Designing a minibinder against a Burkholderia acyl carrier protein

How can a small helical protein grip a surface where greasy and charged side chains lie side by side? This site on a Burkholderia acyl carrier protein sets proline, valine, leucine and aromatic rings among aspartates. Covering the nonpolar groups pays, but covering a carboxylate costs it its water.

Target sequence: MNQDIKRIVAQILRLSGPDQVADSASLFRELNMSPIDYVALCDALHTKVDHRVNLDNLWPFDHMLLDPQWHTGTEWTDAGWKQVCDLMNWPARDKCGAQNLDEHFSVNYIGRRIAQFG

Starting binder, 79 residues: SSGLSRIHRFMVLWYQIEDAVKEEGADIDELFELVEEADPDEVAEVVEAMIEFSDDEDYREFLREFLERYRRIMGRRRR

The binder meets the site mainly through its first helix, helped by its third. Every structure and outcome here is a computer prediction, with nothing measured at the bench. Each step is compared with the working design, the best so far, and all replacements are in the binder.

1. Imagine the starting binder with Ile7Leu + Tyr15Phe, both in the first helix. How would its affinity compare? Result: predicted affinity is higher, and this becomes the working design. Leu7 touches the target's Phe28 and Pro35, as isoleucine does. Phe15 gives up tyrosine's hydrogen bond to the backbone of target Leu55 and packs against that residue instead, still touching Asp56, Asp62 and His63. Neither replacement can be credited alone.

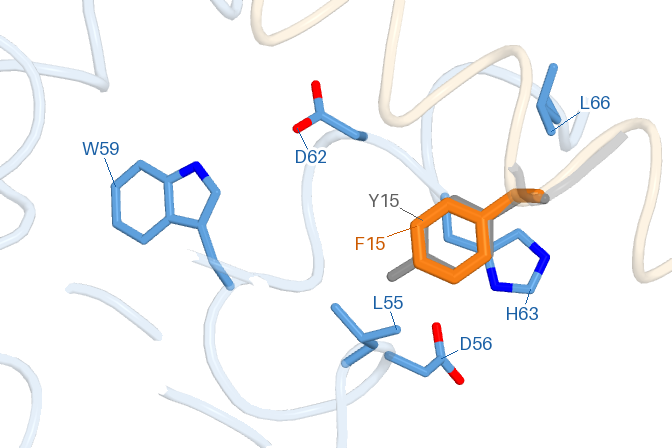
Tyr15Phe near target Leu55, Asp56, Asp62 and His63, with the old side chain gray, the new one orange and target residues blue. Only one of the repeated predictions is pictured each time, with dashes for its possible hydrogen bonds; the discussion ignores those that don't recur across predictions.

2. What happens to affinity with Leu7Ala + Phe15Tyr + Phe53Leu? Result: predicted affinity holds about steady, and the working design stays. Ala7 no longer reaches target Phe28, and Leu53, in the third helix, keeps target Val39 but loses Ala40 and Asp43. Tyr15 restores the backbone hydrogen bond. Either the lost packing matters little or the effects offset each other.

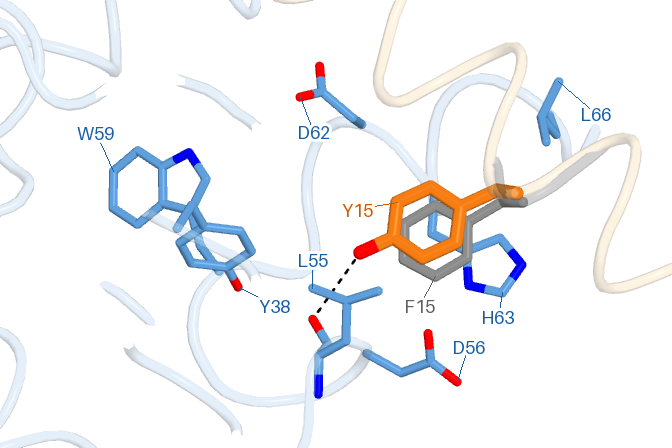
Phe15Tyr beside target Leu55, Asp56, Asp62 and His63.

3. Phe10Leu + Val12Phe, in the first helix: keep or toss? Result: toss; predicted binding is far worse. Before the change, Phe10 rests on the target's Pro35 and Ile36, and Val12 on its Leu66. Afterward the binder cannot be placed reliably, so there are no new contacts to explain the loss.

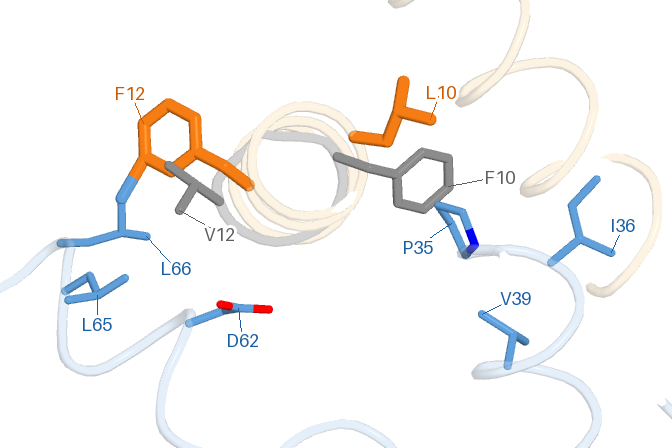
Phe10Leu + Val12Phe with target Pro35, Ile36, Val39 and Leu66.

4. Suppose the only difference is His8Ser, in the first helix. How would affinity compare? Result: it is predicted to be higher, and Ser8 is carried forward. Histidine hydrogen-bonds to target Asp62 and Asp102 and presses on Ala98 and Gln99. Serine keeps just the bond to Asp62, while binder Leu7 gains target Tyr38. A small hydroxyl may satisfy the carboxylate while letting the helix settle more comfortably.

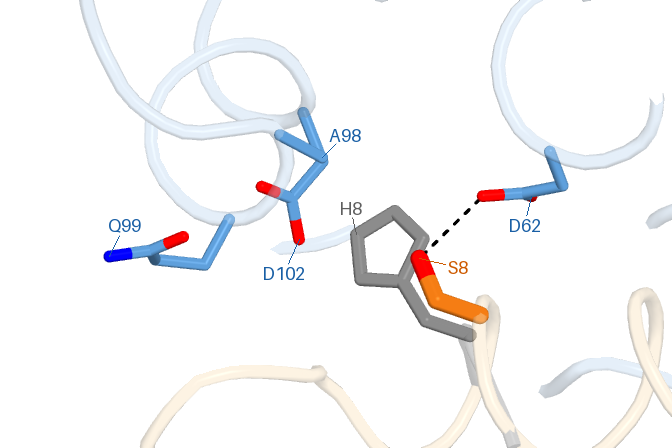
His8Ser among target Asp62, Ala98, Gln99 and Asp102.

5. How does affinity respond to Leu7Tyr + Phe10Pro + Asp19Phe, all in the first helix? Result: predicted affinity falls sharply, so all are dropped. The binder shifts, and Tyr7 leaves the target's Phe28, Pro35 and Tyr38 for Ala98 and Gln99. Pro10 loses target Ile36, Phe19 cannot make aspartate's hydrogen bond to target His63, and Ser8's bond breaks too. Proline may also distort the helix.

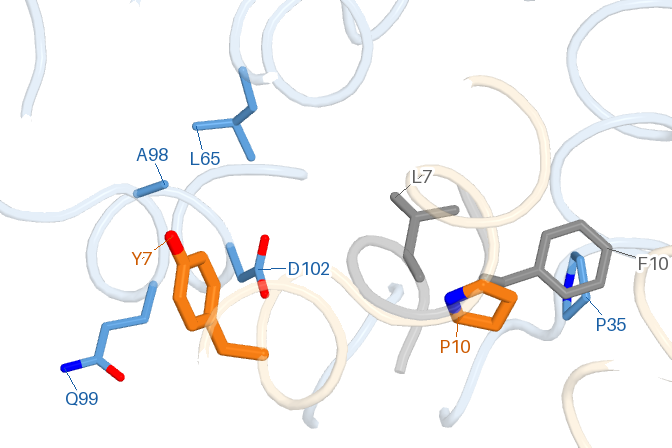
Leu7Tyr + Phe10Pro near target Pro35, Ala98 and Gln99, with the old binder laid onto the new pose.

6. Keep or toss Leu4Ile + Ser5Glu + Phe53Trp? Result: toss; binding is predicted to worsen greatly. In the opening loop, Ile4 trades a graze of target Leu65 for packing on Arg29 and Asp102. Glu5 loses serine's faint touch on Asp102, whose charge may repel it. Trp53 covers the same target residues as phenylalanine. These contacts do not explain so large a drop.

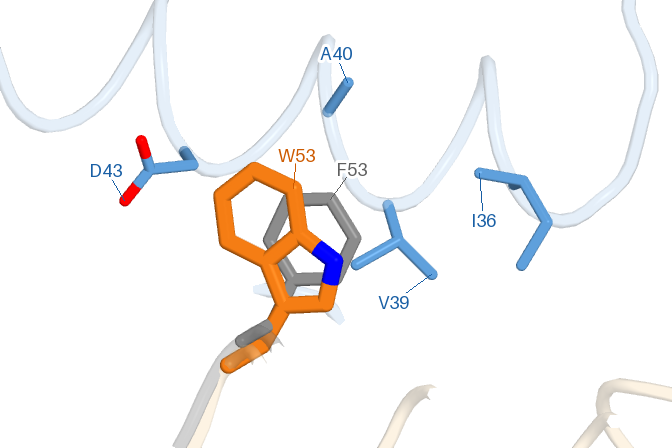
Phe53Trp against target Val39, Ala40 and Asp43.

7. Picture the first helix with Met11Val + Gln16Tyr. How would affinity compare? Result: predicted affinity is far lower, and neither is kept. Met11 reaches the target's Tyr38, Leu55 and Asp62, whereas the shorter valine touches only Asp62. Tyr16 lies on target Leu66, as glutamine does. Lost nonpolar packing at position 11 is the likelier cause, though it is not tested alone.

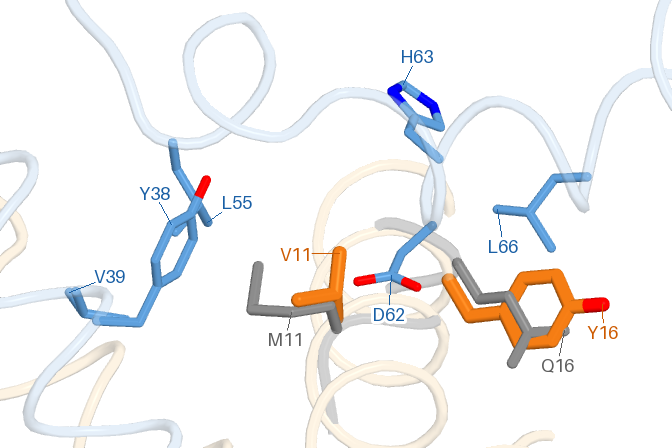
Met11Val + Gln16Tyr with target Tyr38, Leu55, Asp62 and Leu66.

8. What does Leu7Pro + Asp19Lys do to affinity? Result: predicted affinity is roughly unchanged, and the working design stands. Pro7 holds target Phe28 and Pro35 but not Tyr38. Lys19 loses the hydrogen bond to target His63, while binder Ser5 gains one to target Asp102. Proline may be tolerated here because a helix's first turn needs no backbone NH donors.

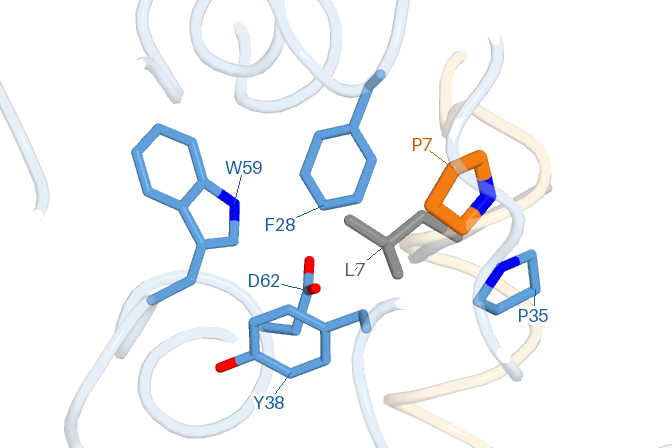
Leu7Pro beside target Phe28, Pro35 and Tyr38.

9. Phe15Leu by itself: keep or toss? Result: toss; predicted binding worsens. Leucine retains target His63 and picks up Leu66, but lets go of the loop residues Leu55 and Asp56. Binder Glu18 also ends up near the like-charged Asp56. A broad ring seems to span this patch better than a branched chain.

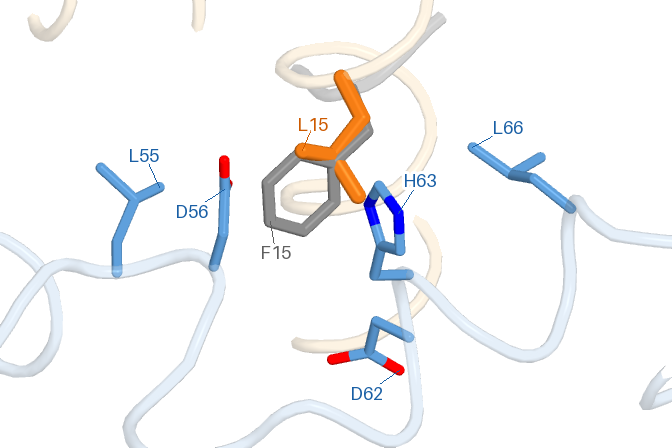
Phe15Leu among target Leu55, Asp56, His63 and Leu66.

10. Imagine only Gly3Ala, in the opening loop. How would affinity compare? Result: predicted affinity is comparable, and Gly3 stays. Either residue just brushes target Gln99, so the added methyl group apparently finds little to bury.

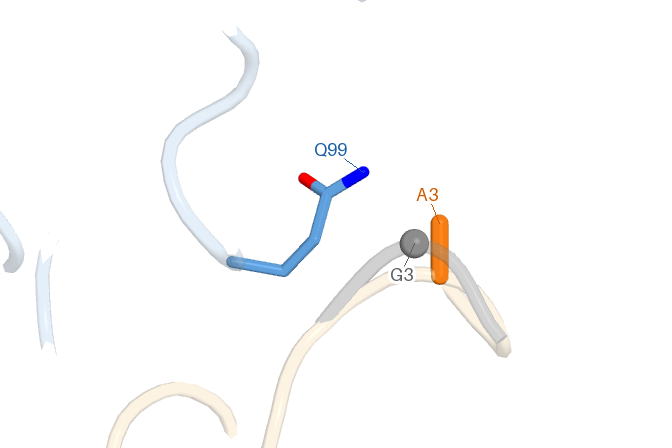
Gly3Ala near target Gln99.

11. How does affinity change with Gln16Lys + Asp19Lys + Tyr59Phe? Result: predicted affinity rises, and all three enter the working design. Lys16 lies on target Leu66 as glutamine does, and Lys19 gives up the bond to target His63. Binder position 59, in the fourth helix, makes no lasting contact before or after. Meanwhile Val12 and Phe15 gain target Leu66, and Phe15 regains Asp62. Added positive charge may suit this acidic site, but no salt bridge appears, and Asp19Lys brings no net gain in step 8.

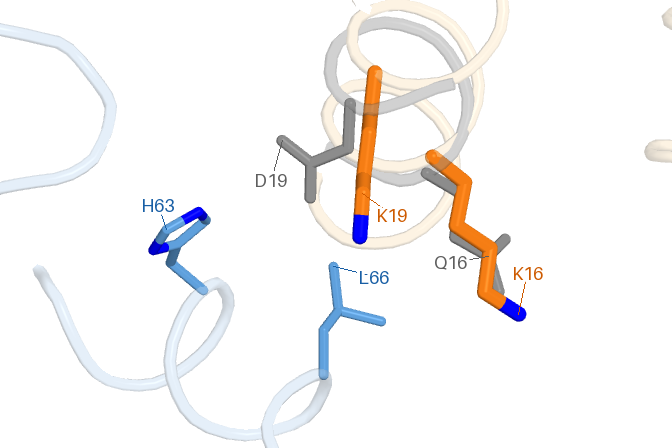
Gln16Lys + Asp19Lys near target His63 and Leu66.

12. Keep or toss Ser8Thr + Trp14Tyr, in the first helix? Result: toss; predicted binding weakens. Thr8 preserves the hydrogen bond to target Asp62 and adds packing against it. Tyr14 keeps target Leu55 but misses Val39, which the larger tryptophan reaches. Either crowding at position 8 or poorer coverage at 14 could be responsible.

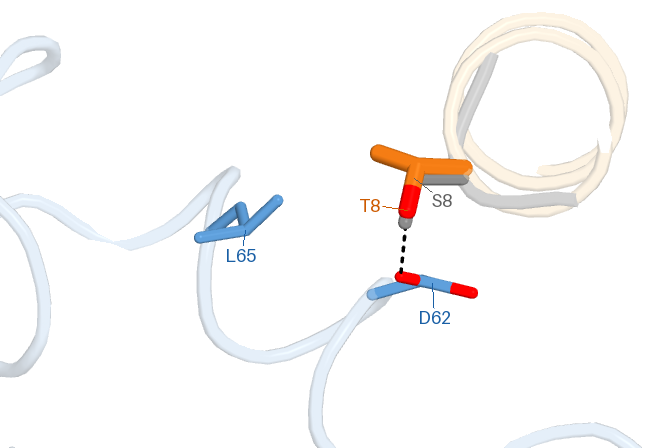
Ser8Thr beside target Asp62 and Leu65.

13. Suppose the sole change is Phe15Gly. How would affinity compare? Result: predicted affinity is far lower, and Phe15 stays. The ring's packing on target Leu55, Asp56, Asp62, His63 and Leu66 vanishes, and neighboring Lys16 loses Leu66 as well. Glycine probably both empties the patch and loosens the helix.

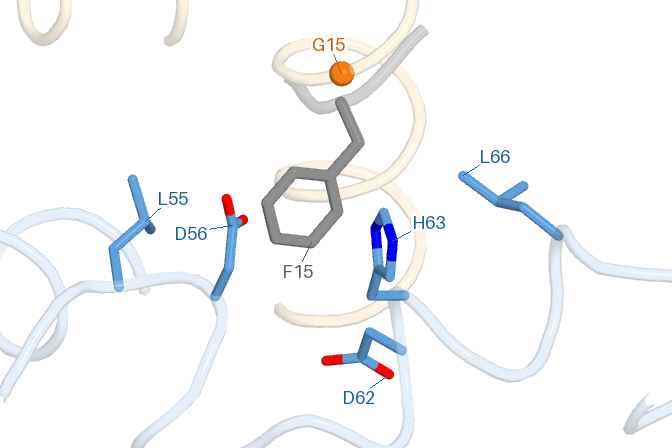
Phe15Gly with target Leu55, Asp56, Asp62, His63 and Leu66.

14. What happens to affinity with Gly3Asn + Phe10Met + Val12Asn? Result: predicted affinity drops steeply, and all are discarded. Asn3 merely grazes target Phe28 and Asn32 in place of Gln99. Met10 retains target Pro35 but loses Ile36 and Val39, and polar Asn12 leaves target Leu66. Thinner nonpolar coverage is a plausible cause.

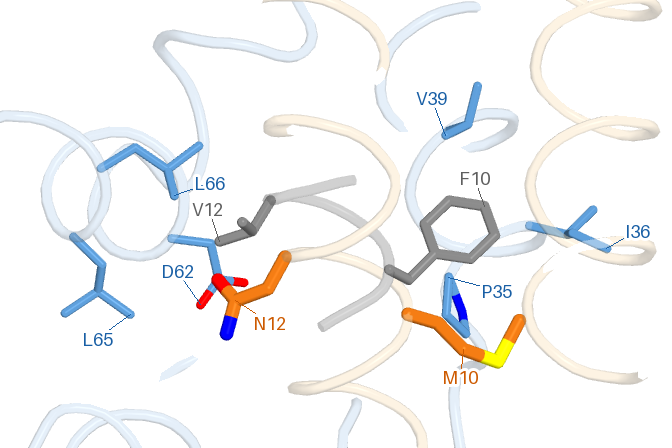
Phe10Met + Val12Asn with target Pro35, Ile36, Val39 and Leu66.

15. Leu7Met + Ser8Pro + Phe53Glu: keep or toss? Result: toss; binding is expected to worsen. Met7 matches leucine's contacts, but Pro8 has no hydroxyl to offer target Asp62. Glu53 keeps only target Val39 and may be repelled by nearby Asp43. The blame cannot be divided.

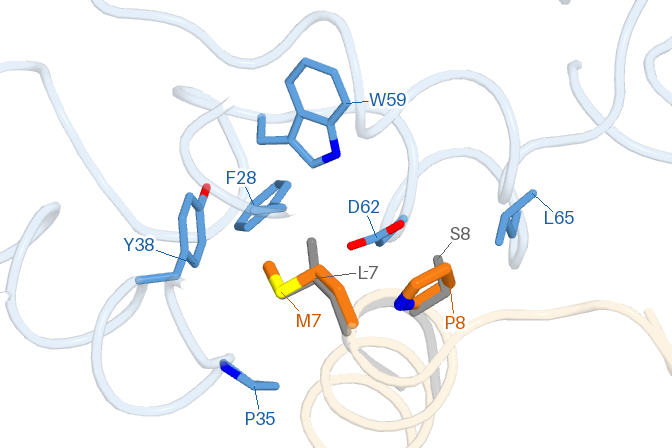
Leu7Met + Ser8Pro near target Phe28, Pro35, Tyr38 and Asp62.

16. Imagine Leu4His + Leu7Phe + Phe53Val. How would affinity compare? Result: predicted affinity is far lower, so the working design is unchanged. His4 packs on target Gln99 and Asp102 instead of brushing Leu65, and Phe7 adds target Ser34 to leucine's contacts. Val53 keeps only target Val39, but so does Leu53 in step 2, without a net loss. Binder Val12 and Phe15 both lose target Leu66, so the new rings may be nudging the helix out of place.

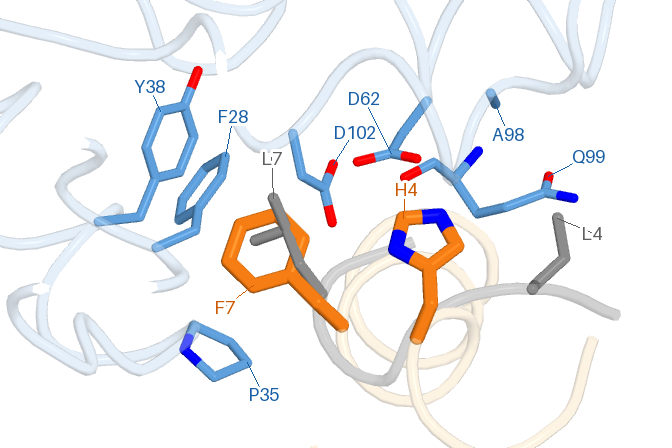
Leu7Phe + Leu4His with target Phe28, Pro35, Tyr38, Gln99 and Asp102.

The best design overall comes from step 11 and carries Ile7Leu + His8Ser + Tyr15Phe + Gln16Lys + Asp19Lys + Tyr59Phe. It is predicted to bind far better than the starting binder, with a confidently modelled interface.

Final sequence: SSGLSRLSRFMVLWFKIEKAVKEEGADIDELFELVEEADPDEVAEVVEAMIEFSDDEDFREFLREFLERYRRIMGRRRR

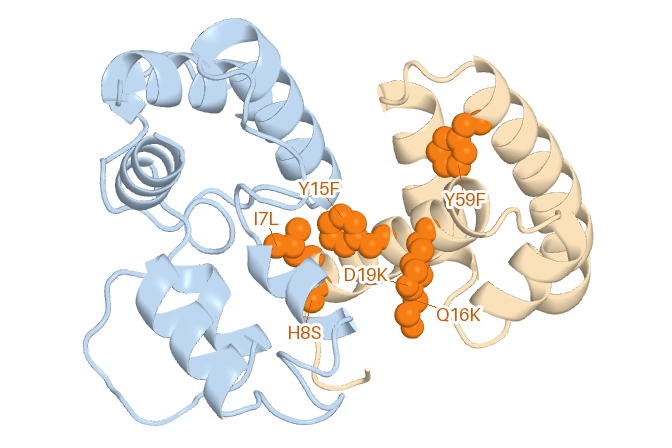
The whole final complex, with the target pale blue, the binder pale orange and side chains that differ from the start as orange spheres.

What, then, does this target want? The predictions favor a first helix with a broad nonpolar face. Single replacements give the firmest lessons: an aromatic ring at binder position 15, over target Leu55 and His63, does better than leucine and far better than glycine, and a small serine at 8, bonded to target Asp62, does better than histidine.

Combined replacements suggest, less firmly, keeping Phe10 on the target's Pro35, Ile36 and Val39, the long Met11 on its Tyr38 and Leu55, Trp14 on its Val39 and Leu55, and Val12 on its Leu66. Position 7 appears to accept small or aliphatic side chains, with leucine reaching target Phe28, Pro35 and Tyr38. In the third helix, Phe53 covers target Val39, Ala40 and Asp43, though leucine may serve. Lysines at 16 and 19 fit the favored design, and the hydrogen bond from position 19 seems dispensable.

The predictions argue against shrinking the side chains at 10, 11, 14 and 15 and, more tentatively, against rings at 7 or acidic residues beside the target's aspartates.